# Designing a minibinder for a Bacillota nitroreductase domain-containing protein

The target is a nitroreductase domain-containing protein from Bacillota.

Target sequence: MDYKKMTETRQSCRAFDPVRTPDRAVLTQVLEAARLAPSACNSQPYHFYVAVDGTARAVGAATQSLGMNKFAGDCPAFIVVAEQPYNRSDAVGAKLKDQDYRAADIGLAVSQLVYRAHELGLSTCILGWFDEKTLQALLNTNARVRLIIAIGYARADDALRTKKRKSLEELVTWL

Starting binder: GVLTPKDKELRKKGKKAMREVLREYYPDELSEEDIEEIIRHGYERGDFFDQVPPEVQEEIERRAQ

Here is the predicted structure of the unmutated complex.
């Protein structure tokens, strides 16, 4: 699949096949792409927790507080993205510049992750609403949980939706 | 997933709690229209990024009980 086609056809999946769990081999390929992402000062300020089977049920339930994200209940796997501390160089730079690069670093890694998943025939949805304390207890960590990636295979009824994006003219100024 | 009666009740309580807490915590930052958009985005999009601090989410969940 060429890159243009990949960018046009990847979407946030809202209908997962509940009985088709991605195996460890395919999830490893997805995580390898995320591992190779660039980060500020090569700090790699994230950790990925991969949840399948019973653990996936617990993670999925934690994303459904107040009745949100009901589709996640059918998703067979999740990748929980936890933020890690800066290395020493990043900590100094962030303070001096009043800028925290970790959100950008996570964004770069997760972008590689979701596009590699699409290339491999998987579907994903990035989730930002979740019971963080429940997840921290489940993972035995006090690290901030920043994103959860629902990952699986799309059902046939998850039809391709029209992408709504600003025009290049709105987003770009040529100098 | 199909919404059960329990899901519908939970959503109703959640939306009410979100309105109350967002009005209280952000009275100068969020209009009523902003609050309704946040609610719509969370429940209708399915890929809601967390737009509130964790302590605000905890208060919303507490009031929705």
């Amino acid at each position: 699949m060429d890159y243009k086609k990949m960018t046009e056809t990847r979407q946030s999946c809202r209908a997962f096949d509940p009985v088709r769990t991605p195996d460890r081999a395919v999830l490893t390929q997805v995580l390898e792409a995320a591992r190779l992402a660039p980060s500020a000062c090569n700090s790699q300020p994230y950790h990925f927790y991969v949840a399948v089977d019973g653990t996936a049920r617990a993670v999925g339930a934690a994303t459904q507080s107040l009745g949100m994200n009901k589709f996640a209940g059918d998703c067979p796997a999740f990748i929980v993205v936890a933020e890690q501390p800066y290395n020493r160089s990043d900590a100094v730079g962030a303070k001096l510049k009043d800028q925290d690069y970790r959100a950008a670093d996570i964004g770069l890694a997760v972008s590689q992750l979701v596009y590699r998943a699409h290339e491999l025939g998987l579907s994903t949805c990035i989730l930002g609403w979740f019971d963080e304390k429940t997840l921290q207890a489940l993972l035995n960590t006090n690290a901030r949980v920043r994103l959860i990636i629902a990952i699986g295979y799309a059902r046939a009824d998850d039809a391709l939706r029209t992408k709504k994006r600003k025009s290049l003219e709105e987003l770009v100024t040529w100098l | 997933g199909v919404l059960t009666p329990k899901d519908k009740e939970l959503r109703k309580k959640g939306k009410k709690a979100m309105r109350e807490v967002l009005r209280e915590y952000y009275p100068d930052e969020l209009s009523e229209e902003d609050i309704e958009e946040i609610i719509r985005h969370g429940y209708e999009r399915g890929d809601f990024f967390d737009q509130v601090p964790p302590e605000v989410q905890e208060e919303i969940e507490r009031r929705a009980q």

Every structure here, and every gain or loss in binding, is a computed estimate rather than a measurement.

## Round 1: proline in place of Arg45, glutamate in place of Gly46, tyrosine in place of Phe48

Is the predicted effect of these binder replacements an increase in binding, a decrease, or no change?

Result: An increase. In the binder's loop, Pro45 keeps the backbone hydrogen bond to target Arg14. Glu46 reaches target Lys164, and Tyr48 settles against target Ile126, Leu127 and Leu147, where phenylalanine only grazed the surface. Binder Phe49 gains a backbone hydrogen bond with target Gly128. The loop seems better seated, though no single replacement can take the credit. All three carry forward.

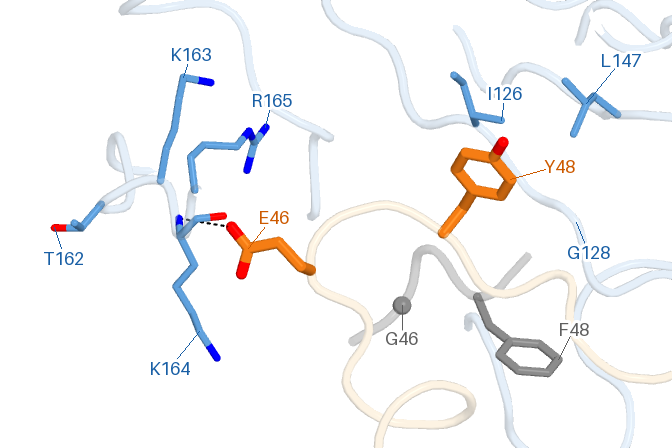
Tyr48 and Glu46 near target Ile126, Leu147 and Lys164, with old side chains gray, new ones orange and target residues blue. Only one of the repeated predictions is pictured each time, with dashes for its possible hydrogen bonds; some don't hold up in repeat predictions, and the text doesn't count them.

## Round 2: phenylalanine in place of Leu10, serine in place of Gly42

Does this pair impair predicted binding relative to the best design so far?

Result: Yes, it does. In helix 1, Leu10 rests on target Leu66 and Gly67, whereas phenylalanine touches only Leu66. Ser42 in helix 2 meets target Met68, but binder Met18 and Phe49 lose it, suggesting that the added bulk displaces existing contacts.

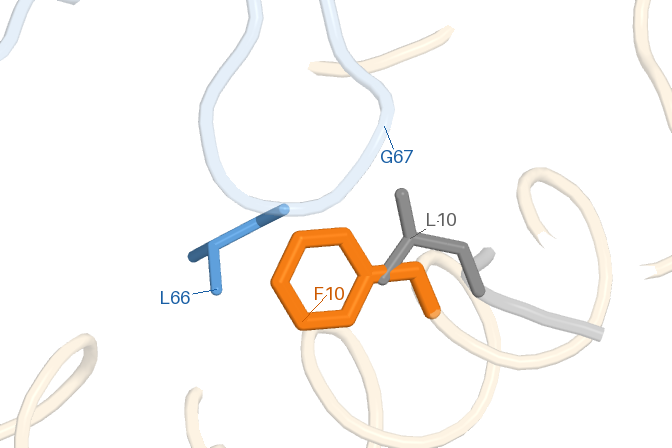
Phenylalanine in place of Leu10, beside target Leu66 and Gly67.

## Round 3: phenylalanine in place of Leu10, leucine in place of Gln57

Are these replacements likely to strengthen predicted binding?

Result: No, they probably weaken it greatly. The model cannot place this binder reliably. Gln57 in helix 3 lies against target Trp129 and hydrogen-bonds to the backbone of target Phe130. Leucine cannot make that bond, which may contribute.

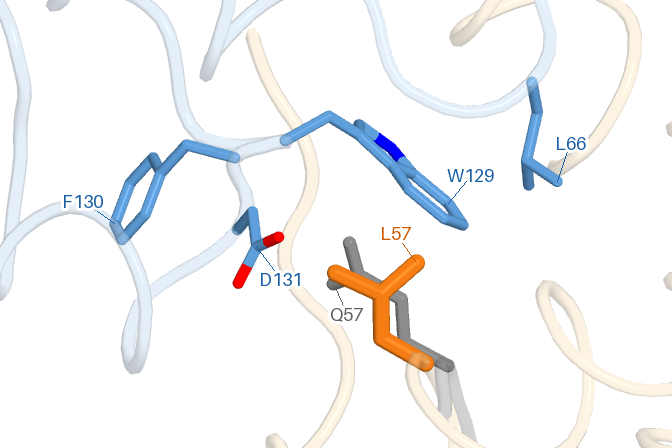
Leucine in place of Gln57, near target Trp129 and Phe130.

## Round 4: tyrosine in place of Arg11, leucine in place of Phe49

Classify the predicted binding as increased, decreased or unchanged.

Result: Sharply decreased. Tyr11 in helix 1 preserves arginine's hydrogen bond to the backbone of target Gly67. Leu49, however, shifts to target Ile126, Leu127 and Leu147, abandoning phenylalanine's contacts with target Met68 and Trp129 and its backbone bonds to Gly128 and Trp129. The ring may anchor the loop.

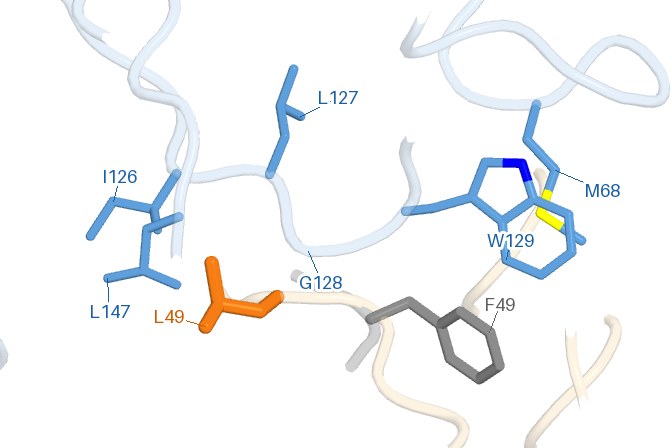
Leucine in place of Phe49, among target Met68, Ile126 and Trp129.

## Round 5: glycine in place of Asp7, glutamine in place of Arg11, arginine in place of Tyr43

Is modelled binding impaired?

Result: Yes, severely, and no dependable pose emerges. In the best design so far, Asp7 in helix 1 pairs with target Lys70, and Arg11 bonds to target Gly67. Tyr43 in helix 2 covers target Leu66, Gly67 and Met68 and hydrogen-bonds to Leu66's backbone. Disturbing all three plausibly releases this target loop.

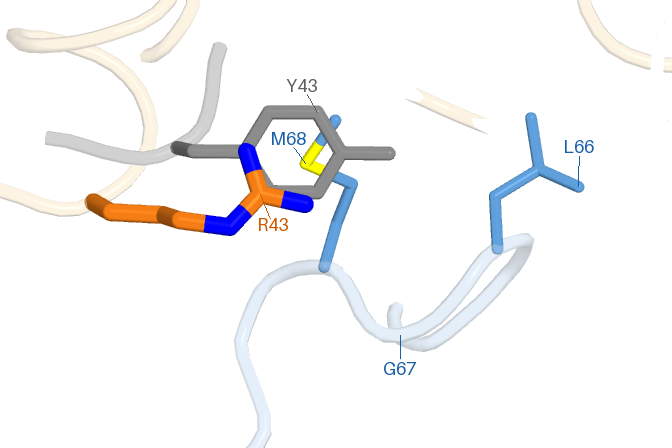
Arginine in place of Tyr43, by target Leu66, Gly67 and Met68.

## Round 6: phenylalanine in place of Tyr48, leucine in place of Phe49, arginine in place of Ile60

Is stronger binding expected?

Result: No, far weaker binding is expected, with the binder's placement uncertain. The loop loses a hydroxyl and a ring, while helix 3 gains a charge near greasy target Leu66. Leu49 again accompanies a large drop, but is not tested alone.

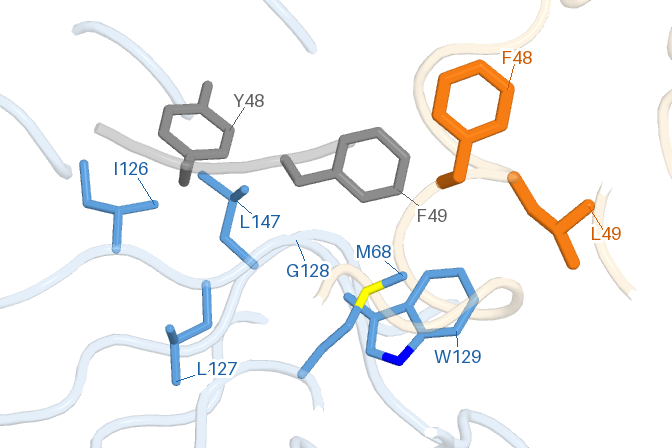
Leu49 and Phe48, laid onto the earlier design's pose, near target Ile126, Trp129 and Leu147.

## Round 7: valine in place of Leu10, leucine in place of Gln57

Does predicted binding rise, fall or hold steady?

Result: It falls steeply. The shorter Val10 no longer reaches target Gly67. Leu57 still touches target Trp129 but forfeits the bond to target Phe130. Together with round 3, this suggests that position 57 needs its polar tip, although position 10 changes both times.

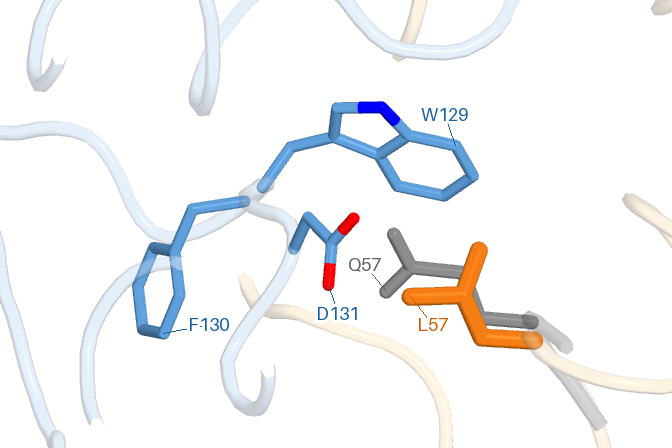
Leucine in place of Gln57, beside target Trp129, Phe130 and Asp131.

## Round 8: glutamate in place of Leu10, glycine in place of Gln51

Do these replacements harm predicted binding?

Result: Not at all; they enhance it. Glu10 keeps leucine's contacts with target Leu66 and Gly67, adding a hydrogen bond to Gly67's backbone and a salt bridge with target Lys70. Its carbon stem can pack while its acidic tip binds. In the loop, Gly51 only brushes the target, and neighbouring residues lose some contacts. Glu10 is the likelier contributor, and both carry forward.

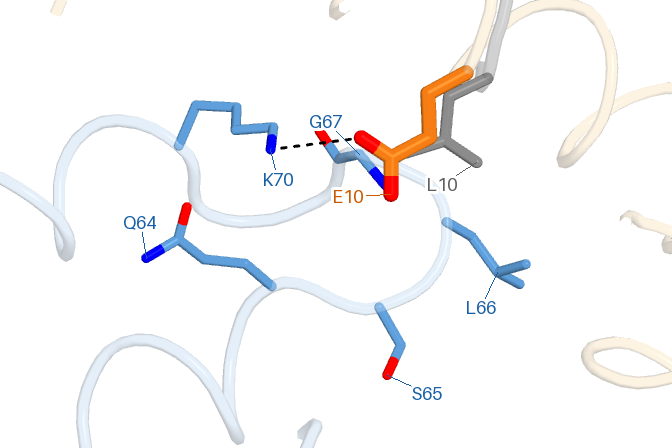
Glutamate in place of Leu10, with target Leu66, Gly67 and Lys70.

## Round 9: aspartate in place of Glu46, aspartate in place of Glu58

Are these shorter acids predicted to strengthen binding?

Result: No, they probably weaken it. Glu46 now hydrogen-bonds to the backbone of target Lys164 and forms a salt bridge with target Arg165. Aspartate trades these for a salt bridge with Lys164. Asp58 in helix 3 stays paired with target Lys133, so reduced reach at position 46 is the more plausible cause.

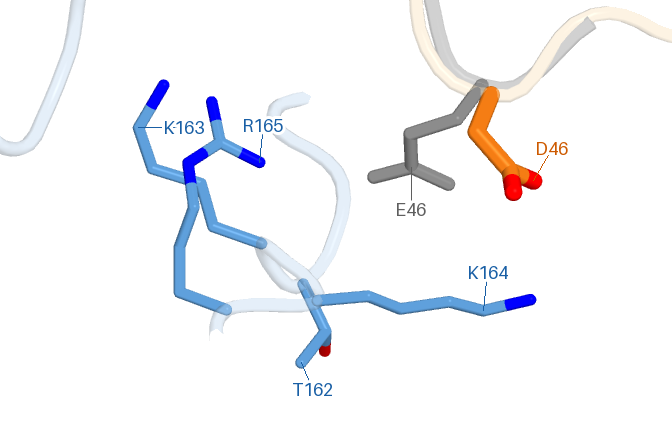
Aspartate in place of Glu46, near target Lys164 and Arg165.

## Round 10: threonine in place of Asp7, glutamine in place of Glu46

Classify the effect on modelled binding: increased, decreased or unchanged?

Result: Decreased. Thr7 still touches target Lys70, and Gln46 target Lys164, but the salt bridges to Lys70 and Arg165 from these positions disappear. Neutral side chains appear to be poor substitutes beside these basic residues.

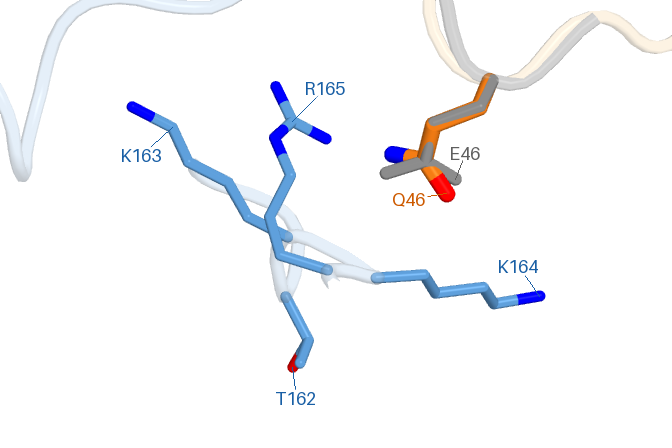
Glutamine in place of Glu46, near target Lys164 and Arg165.

## Round 11: valine in place of Gly14, asparagine in place of Glu61

Does predicted binding suffer?

Result: Yes, heavily, and the complex cannot be modelled with confidence. Gly14 in helix 1 lies close to target Leu66, where valine might crowd it. Glu61 in helix 3 hydrogen-bonds to target Ser65, which the shorter asparagine might miss. Both explanations are tentative.

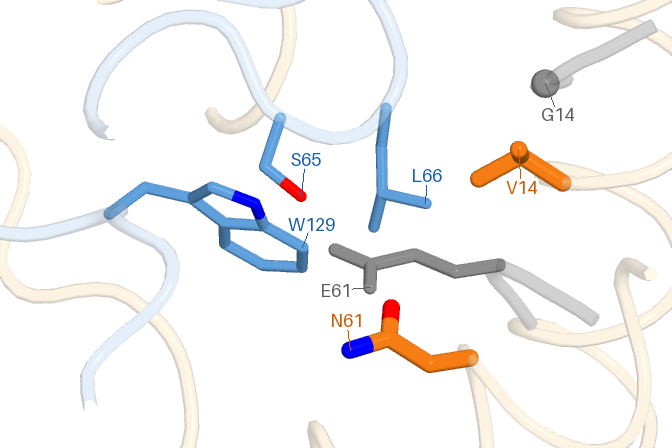
Asn61 and Val14 near target Ser65, Leu66 and Trp129.

## Round 12: isoleucine in place of Glu46, histidine in place of Tyr48

Is this pair predicted to give tighter binding?

Result: No, predicted binding is much weaker. Ile46 gains a backbone bond to target Arg14 but gives up target Lys164 and Arg165. Of tyrosine's partners on the target, the smaller, more polar His48 retains only Ile126. The loop apparently loses both charge pairing and hydrophobic cover.

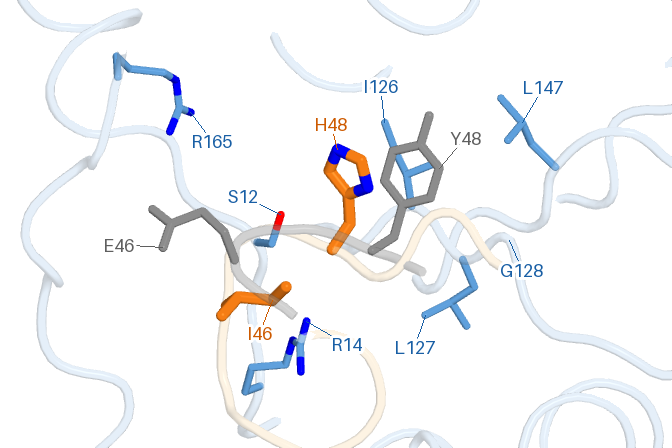
His48 and Ile46 near target Arg14, Ile126, Leu147 and Arg165.

## Round 13: glutamine in place of Glu10, aspartate in place of Arg11, leucine in place of Ala64

Is predicted binding raised, lowered or unaffected?

Result: Greatly lowered. Positions 10 and 11 both lose their hydrogen bonds to target Gly67. Asp11 pairs with target Lys70, but binder residues 7 and 10 no longer do. Leu64 in helix 3 adds contact with target Leu66, seemingly too little to compensate.

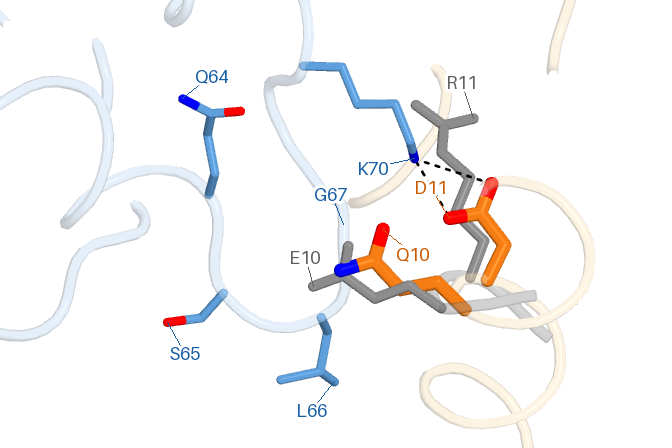
Gln10 and Asp11 beside target Leu66, Gly67 and Lys70.

## Round 14: tryptophan in place of Tyr43, aspartate in place of Tyr48, tryptophan in place of Gly51

Do these replacements impair modelled binding?

Result: Yes, badly. Trp43 keeps the backbone bond to target Leu66 but packs only against target Met68. Asp48 leaves the hydrophobic patch of target Ile126, Leu127 and Leu147, an unlikely home for a charge. Trp51 scarcely reaches the target despite its size.

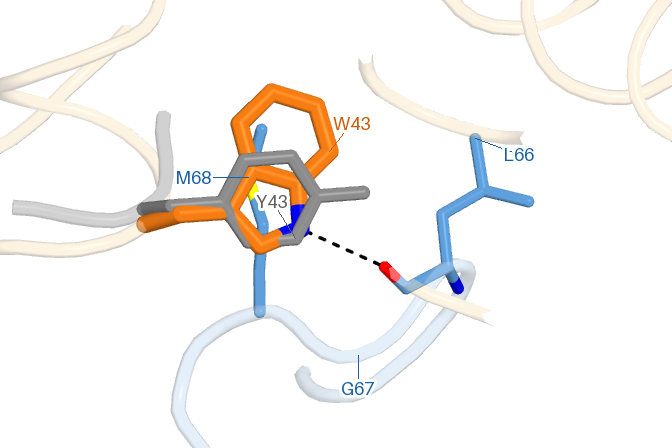
Tryptophan in place of Tyr43, by target Leu66, Gly67 and Met68.

## Round 15: serine in place of Asp50, lysine in place of Glu58

Is this pair likely to strengthen modelled binding?

Result: Yes, likely. Ser50 in the loop only skims target Gly128, as aspartate did, and Lys58 loses the salt bridge to target Lys133 without finding a steady partner. The contacts do not explain the gain, though they suggest that this bridge is dispensable. Both replacements carry forward.

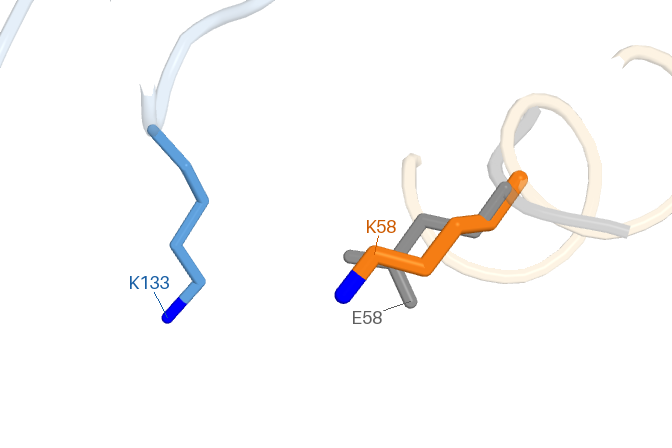
Lysine in place of Glu58, near target Lys133.

## Round 16: isoleucine in place of Asp7, phenylalanine in place of Tyr48

Classify the computed change in binding as a gain, a loss or neither.

Result: A loss. Phe48 covers the same target residues as tyrosine. Ile7 touches target Lys70 but cannot form a salt bridge, and binder Leu3 loses contact with that lysine. As in round 10, the missing charge is a plausible cause, although tyrosine's hydroxyl may also matter.

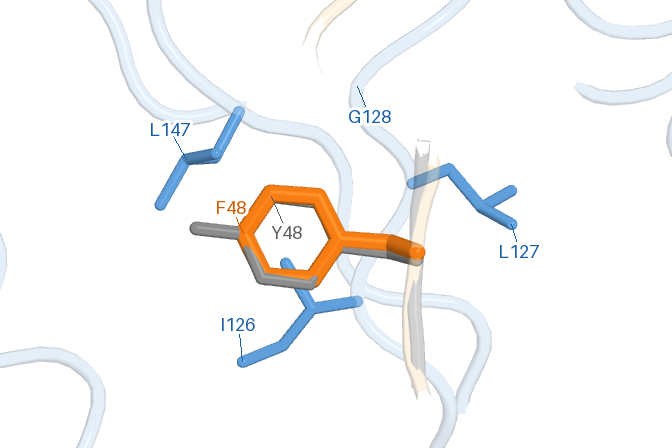
Phenylalanine in place of Tyr48, against target Ile126, Leu127 and Leu147.

## Round 17: arginine in place of Glu10, valine in place of Ile60

Is binding predicted to be impaired?

Result: Yes, strongly. Val60 preserves the contact with target Leu66. Arg10 finds the backbone of target Gln64 but loses Leu66, the bond to Gly67 and the bridge to Lys70. A positive charge probably sits poorly beside that lysine.

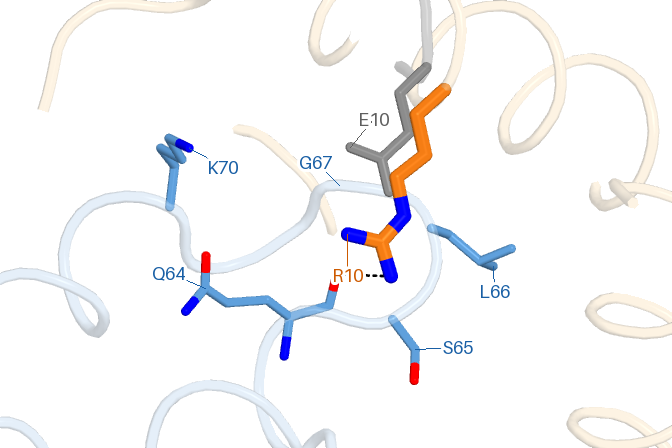
Arginine in place of Glu10, near target Gln64, Gly67 and Lys70.

## What this target wants from a binder

The best design overall comes from round 15 and includes the replacements from rounds 1 and 8. It has a confidently modelled interface and is predicted to bind far better than the start.

Final binder: GVLTPKDKEERKKGKKAMREVLREYYPDELSEEDIEEIIRHGYEPEDYFSGVPPEVQKEIERRAQ

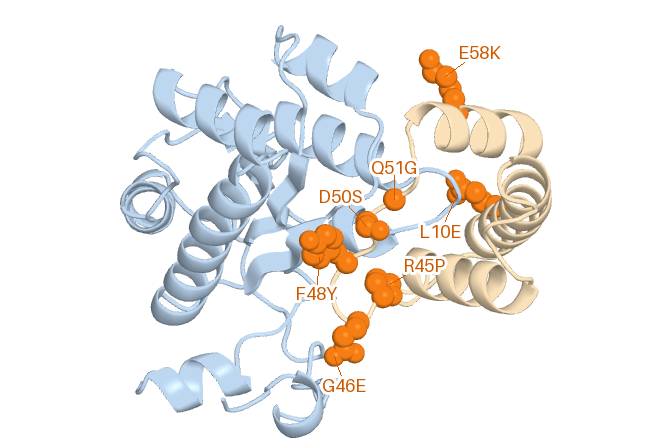
The final complex, with the target pale blue, the binder pale orange and changed side chains as orange spheres.

Since replacements always come in groups, preferences at individual positions are inferences. Around target residues 65 to 70, the predictions favor acids at binder positions 7 and 10 for Lys70, with Glu10 and Arg11 bonding to Gly67's backbone. Binder Tyr43 covers Leu66 through Met68, supported by hydrophobic Met18 and Ile60, while Glu61 bonds to Ser65.

In the binder's loop, they favor Pro45 bonding through its backbone to target Arg14, and acidic Glu46 and Asp47 facing target Arg165. Aromatic rings suit the next positions: Tyr48 on target Ile126, Leu127 and Leu147, and Phe49 on target Met68 and Trp129. In helix 3, Gln57 supplies a hydrogen-bond partner for the backbone of target Phe130.

The predictions argue against removing the acids at binder positions 7, 10 and 46, shortening Glu46, putting histidine or aspartate at 48, and putting leucine at 49 or 57. Extra bulk at 14 or 43 is also suspect, whereas the salt bridge to target Lys133 appears unnecessary.